Mutating a nanobody against Protein hir1

The target is Protein hir1 from Mirini, in whole or in part: MKALTVLLCLAGAVATVNTSSLSSVMASPTESEDPELTEQWSQHKDAIMLRLEENDADLKRQYQEQLEKVKSSSGIEKESAQKKADALKLEIQKSELVISRLKNV

The starting nanobody, numbered sequentially like the target, is: EVQLVESGGGLVQPGGSLTLSCAASGFTFGDYIMAWYRQAPGKKRELVAGIVRNIRIRYMDSVKGRFTISRDNAKNSVYLQMNSLRAEDTAVYYCAADDGTGQFPEYWGQGTLVTVSS

Folding the sequences together gives this model.
């Protein structure tokens, strides 16, 4: 009966699944052996880089706007604009750190 | 050390909503590139959405307008808000992170199961 031969092949496959499946799941080896996962991550970093550069340019535009307000204002308005400029400068520094890290890879 | 723990998965009816959480520890949270992946039965793991700082990206056309990634710096957490859920969204959802230097995410959570069924 040729059907028994096929059944023995399936039994062998089951035994392999028991050992290999546990090792694969626990070691998470799919990330290093799966080029599709690596490509998805690369595309993610490319998309982020484009968006990070756009956001960085917008932060710099906002920063220049606040610096102009500092120069043209007095009293409470000048202090408010200076505080906003200081916060924007910090955000720009953080943004450029991430951009620099991505470019070095 | 960086650790990622997902929570919030469960059984939900079609059209329902669910919020997944990823609690991160051991690090400067906002400097990492974070992402949600999902893996449905019999399918390959796929990137759903990502975030770094205030930049949010959704990758699957089928989740556009329905899923939103966000973060809460005070809680060191990343979220995936899932609205208008469908049976096709049934999967194990994984949180993933890297500092930007890797060819794929360095850190992965254990996953949380989302089942969308009547």

All structures and outcomes here reflect computed predictions of the interface, not laboratory measurements.

The first trial makes R53→Y + T101→Q in the binder. R53, in CDR2, forms a salt bridge with target E91 and rests against K94 and V98, while T101, in CDR3, touches target V105. Predicted affinity falls, leaving the starting design as the incumbent, the best so far. The variant cannot be placed reliably on the target. Losing the charge that pairs with E91 is a plausible cause, but the two mutations are not separated.

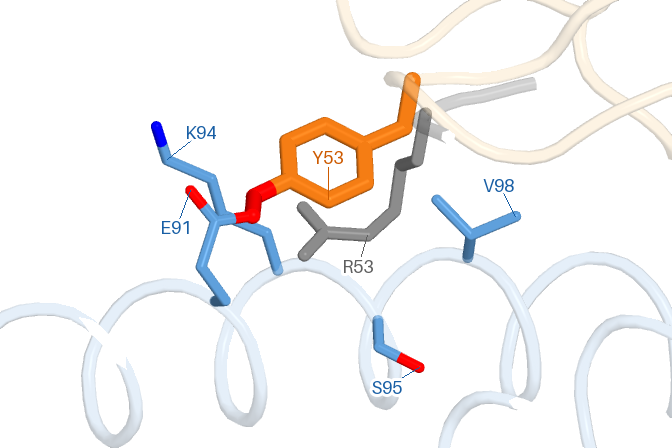
Binder R53→Y beside target E91, K94, S95 and V98, with the old side chain gray, the new one orange and target residues blue. Throughout, dashed lines are the polar contacts of just the one model drawn; the text goes by what most predictions agree on, which may be fewer bonds.

Trial 2 makes F104→V in CDR3, where the phenylalanine lies against target S32. Predicted affinity rises, and the variant becomes the incumbent. V104 meets target L37 and T38 instead, suggesting that a compact, branched side chain fits this helical surface better than an aromatic ring. Elsewhere, binder I33 gains contact with target I48, although backbone hydrogen bonds to target Q40 and R101 are lost.

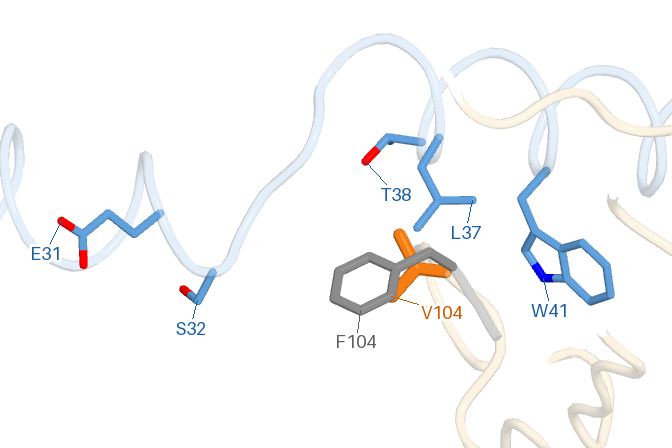
Binder F104→V with target E31, S32, L37, T38 and W41.

In trial 3, G100→T adds a side chain to a CDR3 glycine that makes a backbone hydrogen bond with target K45. Predicted affinity falls, so glycine stays. T100 keeps the bond and reaches target R101 and L102, but binder I33 loses its own contact with L102. The threonine may be competing for space, so that its new contacts come at a neighbor's expense.

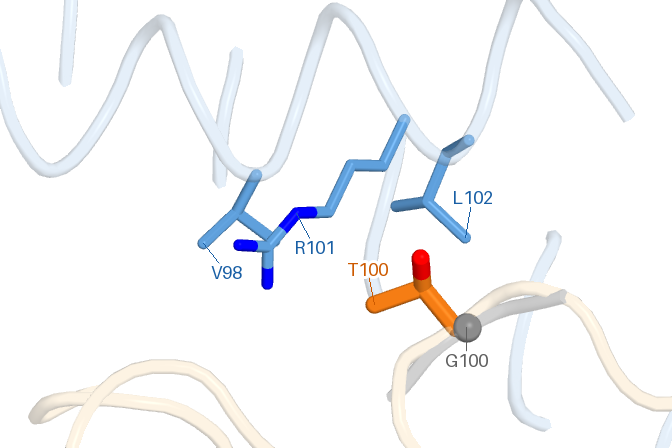
Binder G100→T near target V98, R101 and L102, with the old binder laid onto the new pose.

Trial 4 combines I51→Y + T101→Q. I51, in CDR2, only grazes target H44, and T101 now rests on target R101. Predicted affinity is essentially unchanged, and neither mutation is kept. Y51 remains at the fringe of H44, and Q101 still lies against R101. The larger side chains apparently find nothing more to hold.

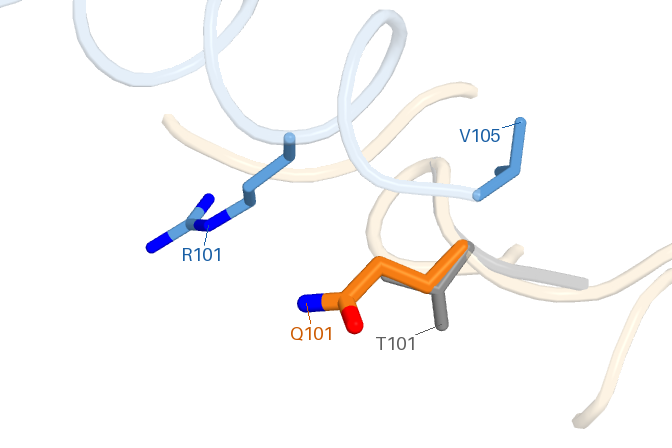
Binder T101→Q near target R101 and V105, with the old binder superimposed on the new pose.

Trial 5 alters CDR2 with I55→V + I57→P. I55 contacts target R51 and L52, and I57 contacts A47 and I48 on the same helix. Predicted affinity rises, and both mutations are carried forward. V55 keeps its partners and adds target N55, while P57 trades the old packing for a backbone hydrogen bond with R51. A shorter side chain and a proline-stiffened backbone may seat the loop better, though neither can be credited alone.

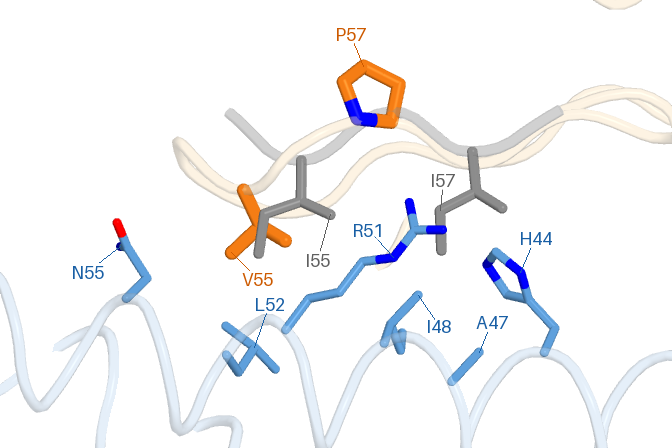
Binder I55→V + I57→P with target H44, A47, I48, R51, L52 and N55.

Trial 6 tests F29→V + R58→L. F29, in CDR1, has no lasting contact with the target. R58, in CDR2, hydrogen-bonds to target H44 and lies against H44, A47 and the similarly charged R51. Predicted affinity rises, making this the incumbent. V29 stays out of the interface, whereas L58 covers the same three residues plus target I48, and binder D31 gains a salt bridge to target K94. Replacing charge repulsion with nonpolar packing probably outweighs the lost hydrogen bond, but an indirect contribution from V29 is possible.

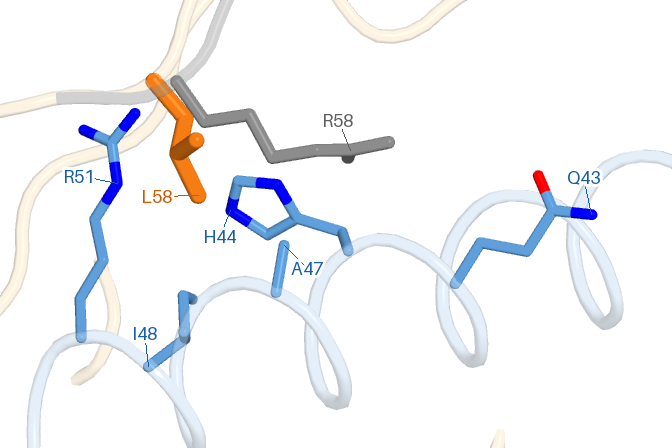
Binder R58→L with target Q43, H44, A47, I48 and R51.

Trial 7 pairs I33→V + V55→L. I33, in CDR1, sits against target W41 and I48, and V55 against target R51, L52 and N55. Predicted affinity falls sharply, and the incumbent stands. Both new residues keep those partners, yet the nanobody shifts, its A35 and Y37 leave W41, and its D31 salt bridge breaks. Two conservative changes in shape seem enough to disturb the fit elsewhere.

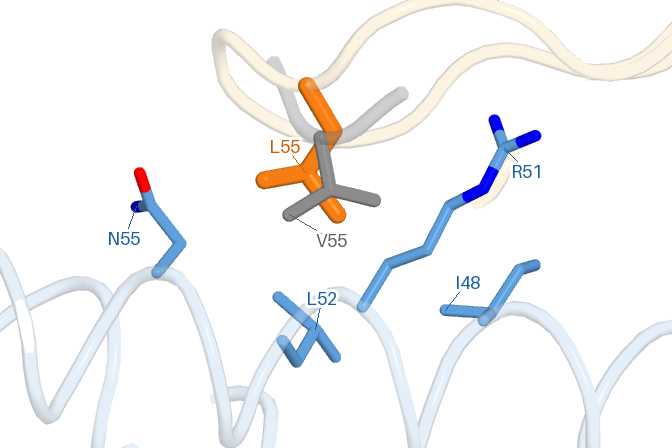
Binder V55→L with target I48, R51, L52 and N55.

Trial 8 makes I33→L + G100→R. I33 contacts target W41 and I48, while G100 now only brushes target K45, R101, L102 and V105. A steep fall in predicted affinity rules out the pair. The binder moves, L33 exchanges W41 for L102, and binder A35 also loses W41. R100 hardly reaches target R101. Altered branching at 33 or a bulky positive residue near target K45 and R101 could each be responsible.

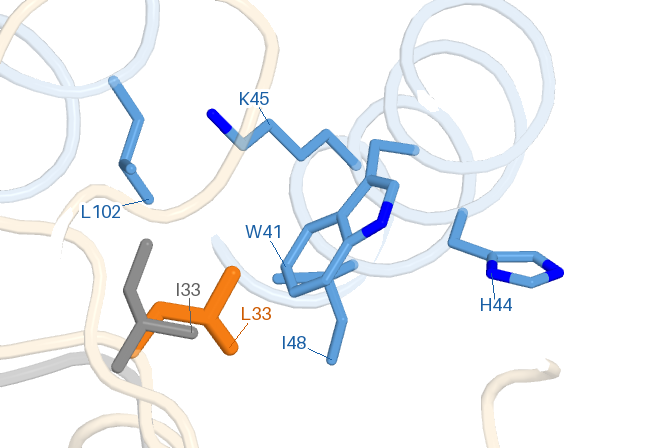
Binder I33→L with target W41, H44, K45, I48 and L102.

Trial 9 isolates V55→L, at the valine lying against target R51, L52 and N55. Predicted affinity falls, though less than in trial 7, and valine is retained. Leucine touches the same three residues, but binder D31, A35 and L58 lose target K94, W41 and A47, respectively. The extra length probably nudges the binder away from its other contacts.

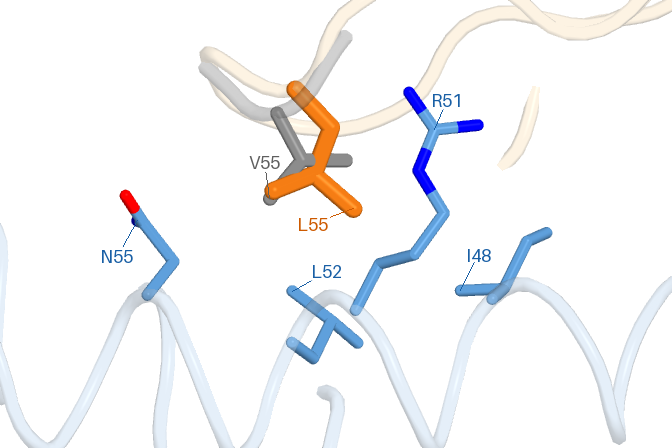
Binder V55→L beside target I48, R51, L52 and N55.

In trial 10, I33→W + P105→I changes two residues that meet target W41, one from CDR1 and one from CDR3. I33 also touches target I48. Predicted affinity falls a long way, and both are discarded. No dependable binding arrangement emerges, so there are no new contacts to interpret. Tryptophan may crowd W41, or removing proline may loosen CDR3.

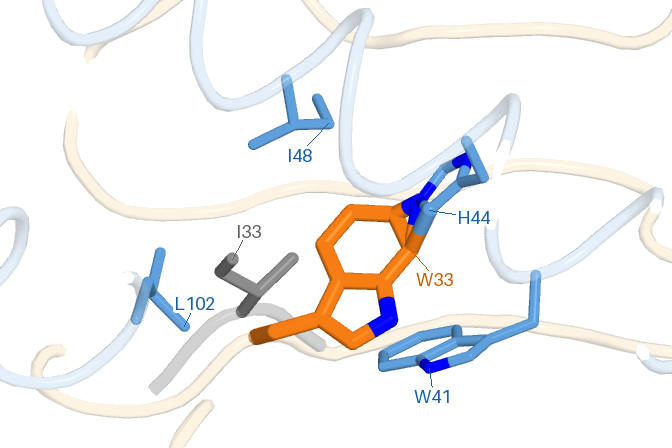
Binder I33→W with target W41, H44, I48 and L102.

Trial 11 makes V55→I + D98→A. V55 contacts target R51, L52 and N55, and D98, in CDR3, lies against target W41. Predicted affinity falls, and the incumbent is unchanged. I55 misses N55. A98 still meets W41, but binder A35 and Y37 no longer do, and a salt bridge appears between binder R56 and target E54 as the D31 bridge disappears. The result fits a preference for valine at 55, although D98→A may share the cost.

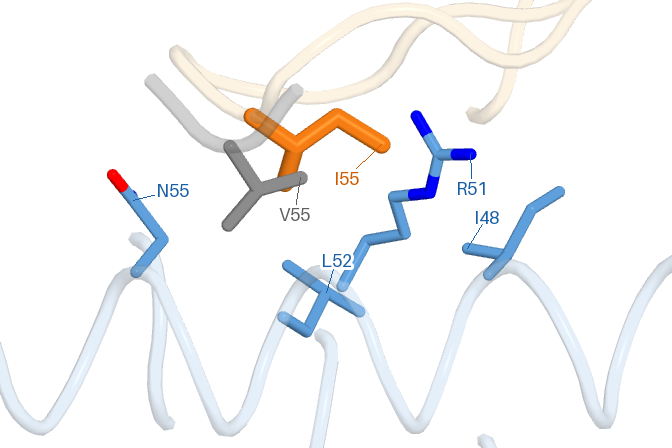
Binder V55→I with target I48, R51, L52 and N55.

Trial 12 introduces V52→A + G100→A. V52, in CDR2, spans target I48 and V98, while G100 skims target K45, R101, L102 and V105. The fall in predicted affinity is large, and neither alanine is adopted. The complex is too uncertain for its contacts to be read. Trimming V52 could leave a hydrophobic gap, and even a methyl group at 100 could hinder a loop shape that glycine allows.

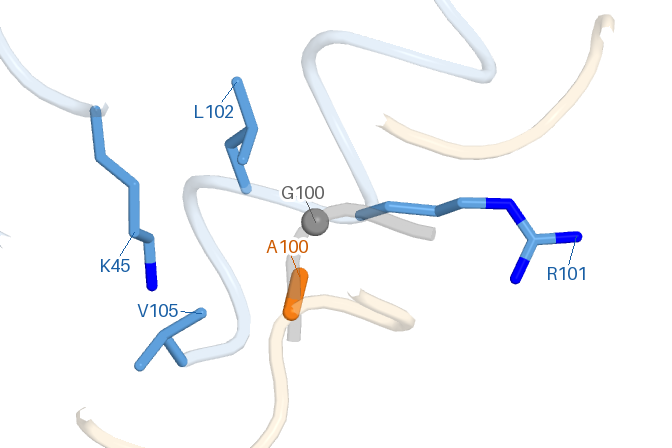
Binder G100→A with target K45, R101, L102 and V105.

Trial 13 makes A35→Y, at a CDR1 alanine in contact with target W41. Predicted affinity falls steeply, so alanine remains. Y35 still meets W41, but the nanobody repositions, separating its I33 from W41 and its framework Y37 and K44 from target L37 and E36. A new salt bridge from binder D98 to target K45 does not compensate. The space beside W41 seems to fit a methyl group much better than a ring.

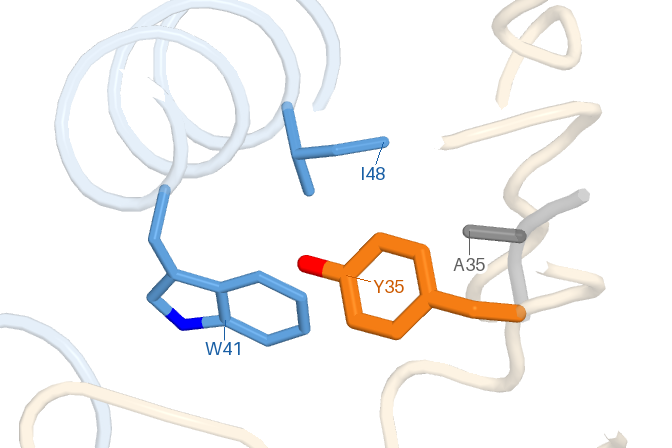
Binder A35→Y with target W41 and I48.

Trial 14 tries R53→K. In the incumbent, the arginine pairs with target E91 and runs along L52, K94, S95 and V98. Predicted affinity falls, and arginine is kept. Lysine preserves most of the packing but loses S95 and the E91 salt bridge, and binder D31 loses its bridge to K94. Positive charge alone appears insufficient without arginine's reach and broad guanidinium group.

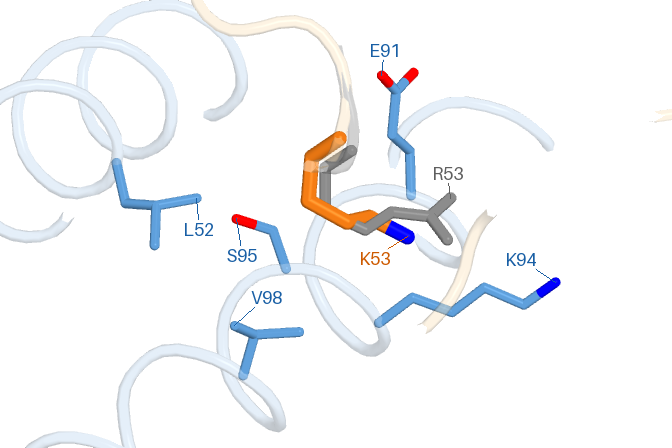
Binder R53→K with target L52, E91, K94, S95 and V98.

In trial 15, D99→Q + T101→D moves a negative charge along CDR3. Both original residues lean on target R101. Predicted affinity holds about level, and the incumbent stays. Q99 maintains the contact, while D101 only skirts target K45, R101 and V105. This edge of the interface seems to tolerate some polar exchanges, perhaps helped here by the loop's unchanged net charge.

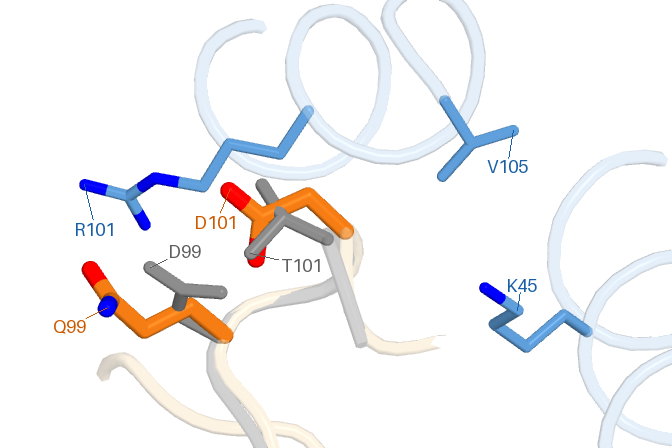
Binder D99→Q + T101→D with target K45, R101 and V105.

Trial 16 makes D99→F at the same aspartate beside target R101. Predicted affinity falls sharply, and the mutation is dropped. F99 scarcely touches R101, which binder Y32 now contacts, and binder I33 and A35 both lose target W41. Since glutamine is tolerated in trial 15, the problem may be a bulky nonpolar ring at a polar site, although the uncompensated loss of charge could also matter.

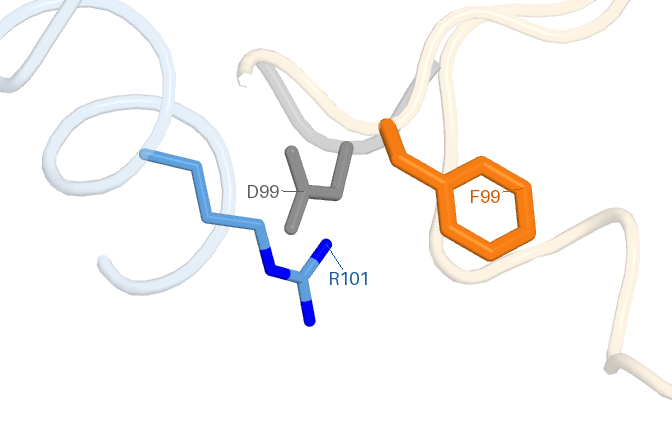
Binder D99→F with target R101.

Trial 17 examines I33→V alone, shortening the side chain that touches target W41 and I48. Predicted affinity shows little change, so the incumbent keeps isoleucine. Valine holds both contacts, probably because it shares isoleucine's branching at the beta carbon. Read with trials 7 and 9, this suggests that a mutation harmless by itself can deepen the cost of another, here V55→L.

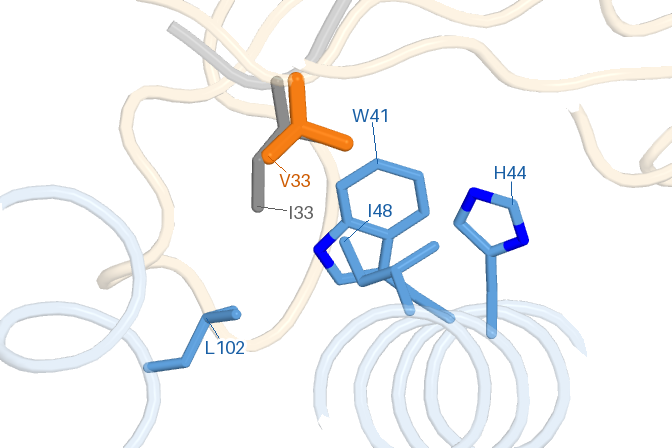
Binder I33→V with target W41, H44, I48 and L102.

Trial 18 makes R53→N, replacing the arginine that bridges to target E91 and lies along L52, K94, S95 and V98. Predicted affinity falls, and arginine again stays. Asparagine retains only L52, and the binder's D31 salt bridge is also lost. As with lysine, the likely cost is the missing link to E91, here accompanied by reduced packing.

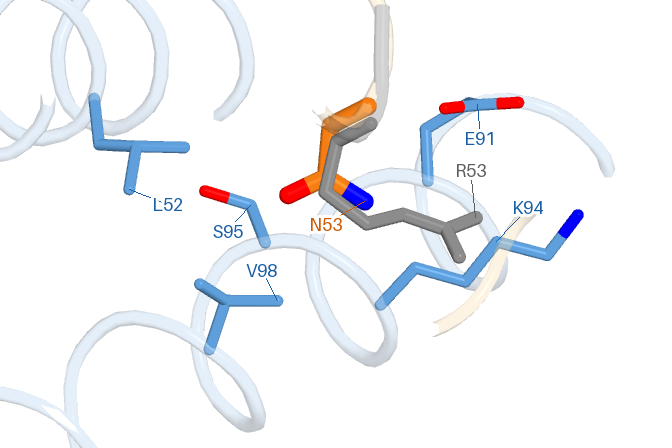
Binder R53→N with target L52, E91, K94, S95 and V98.

Trial 19 tests G50→N, at a CDR2 glycine in marginal contact with target H44. The result is a fall in predicted affinity, and glycine is retained. N50 reaches target I48, but binder V52 loses that same residue, binder G102 loses its backbone hydrogen bond to target W41, and framework W108 leaves target P29. The added side chain appears to displace a better hydrophobic partner for I48.

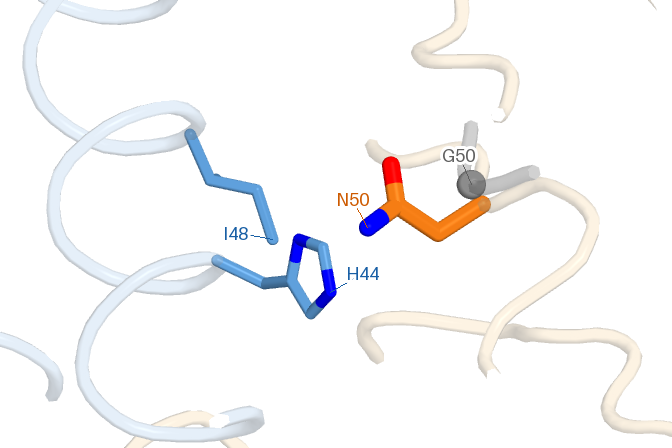
Binder G50→N with target H44 and I48.

The best design overall is the incumbent from trial 6, carrying F29→V + I55→V + I57→P + R58→L + F104→V. Its predicted affinity is far above that of the start, and its interface is modelled with confidence.

Its sequence is: EVQLVESGGGLVQPGGSLTLSCAASGFTVGDYIMAWYRQAPGKKRELVAGIVRNVRPLYMDSVKGRFTISRDNAKNSVYLQMNSLRAEDTAVYYCAADDGTGQVPEYWGQGTLVTVSS

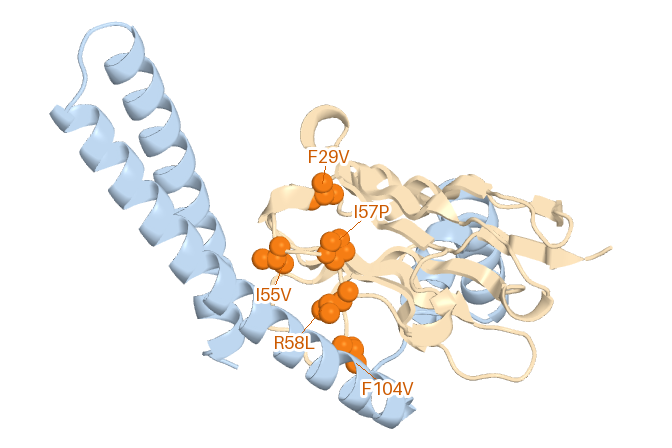
The whole final complex, with the target pale blue, the binder pale orange and side chains that differ from the start as orange spheres.

The predictions favor a binder that fits closely around target W41 with its I33, A35, Y37, D98 and P105, while a compact V104 covers target L37 and T38. Position 35 appears to need a small side chain, and 33 a beta-branched one. Along the target helix from H44 to N55, they favor modest nonpolar residues in CDR2: V52, the V55 and P57 combination, and L58, which avoids a positive side chain at that spot beside target R51.

At the charged patch, the predictions favor binder R53 paired with target E91, alongside binder D31 paired with target K94. Binder positions 99 and 101 accept some polar alternatives near target R101, while 50 and 100 fare best as glycine. The changes to avoid are a ring at 35 or 99, a longer side chain at 55 and replacement of R53. Against this target, added bulk is repeatedly predicted to cost contacts elsewhere, even when the mutated residue keeps its own.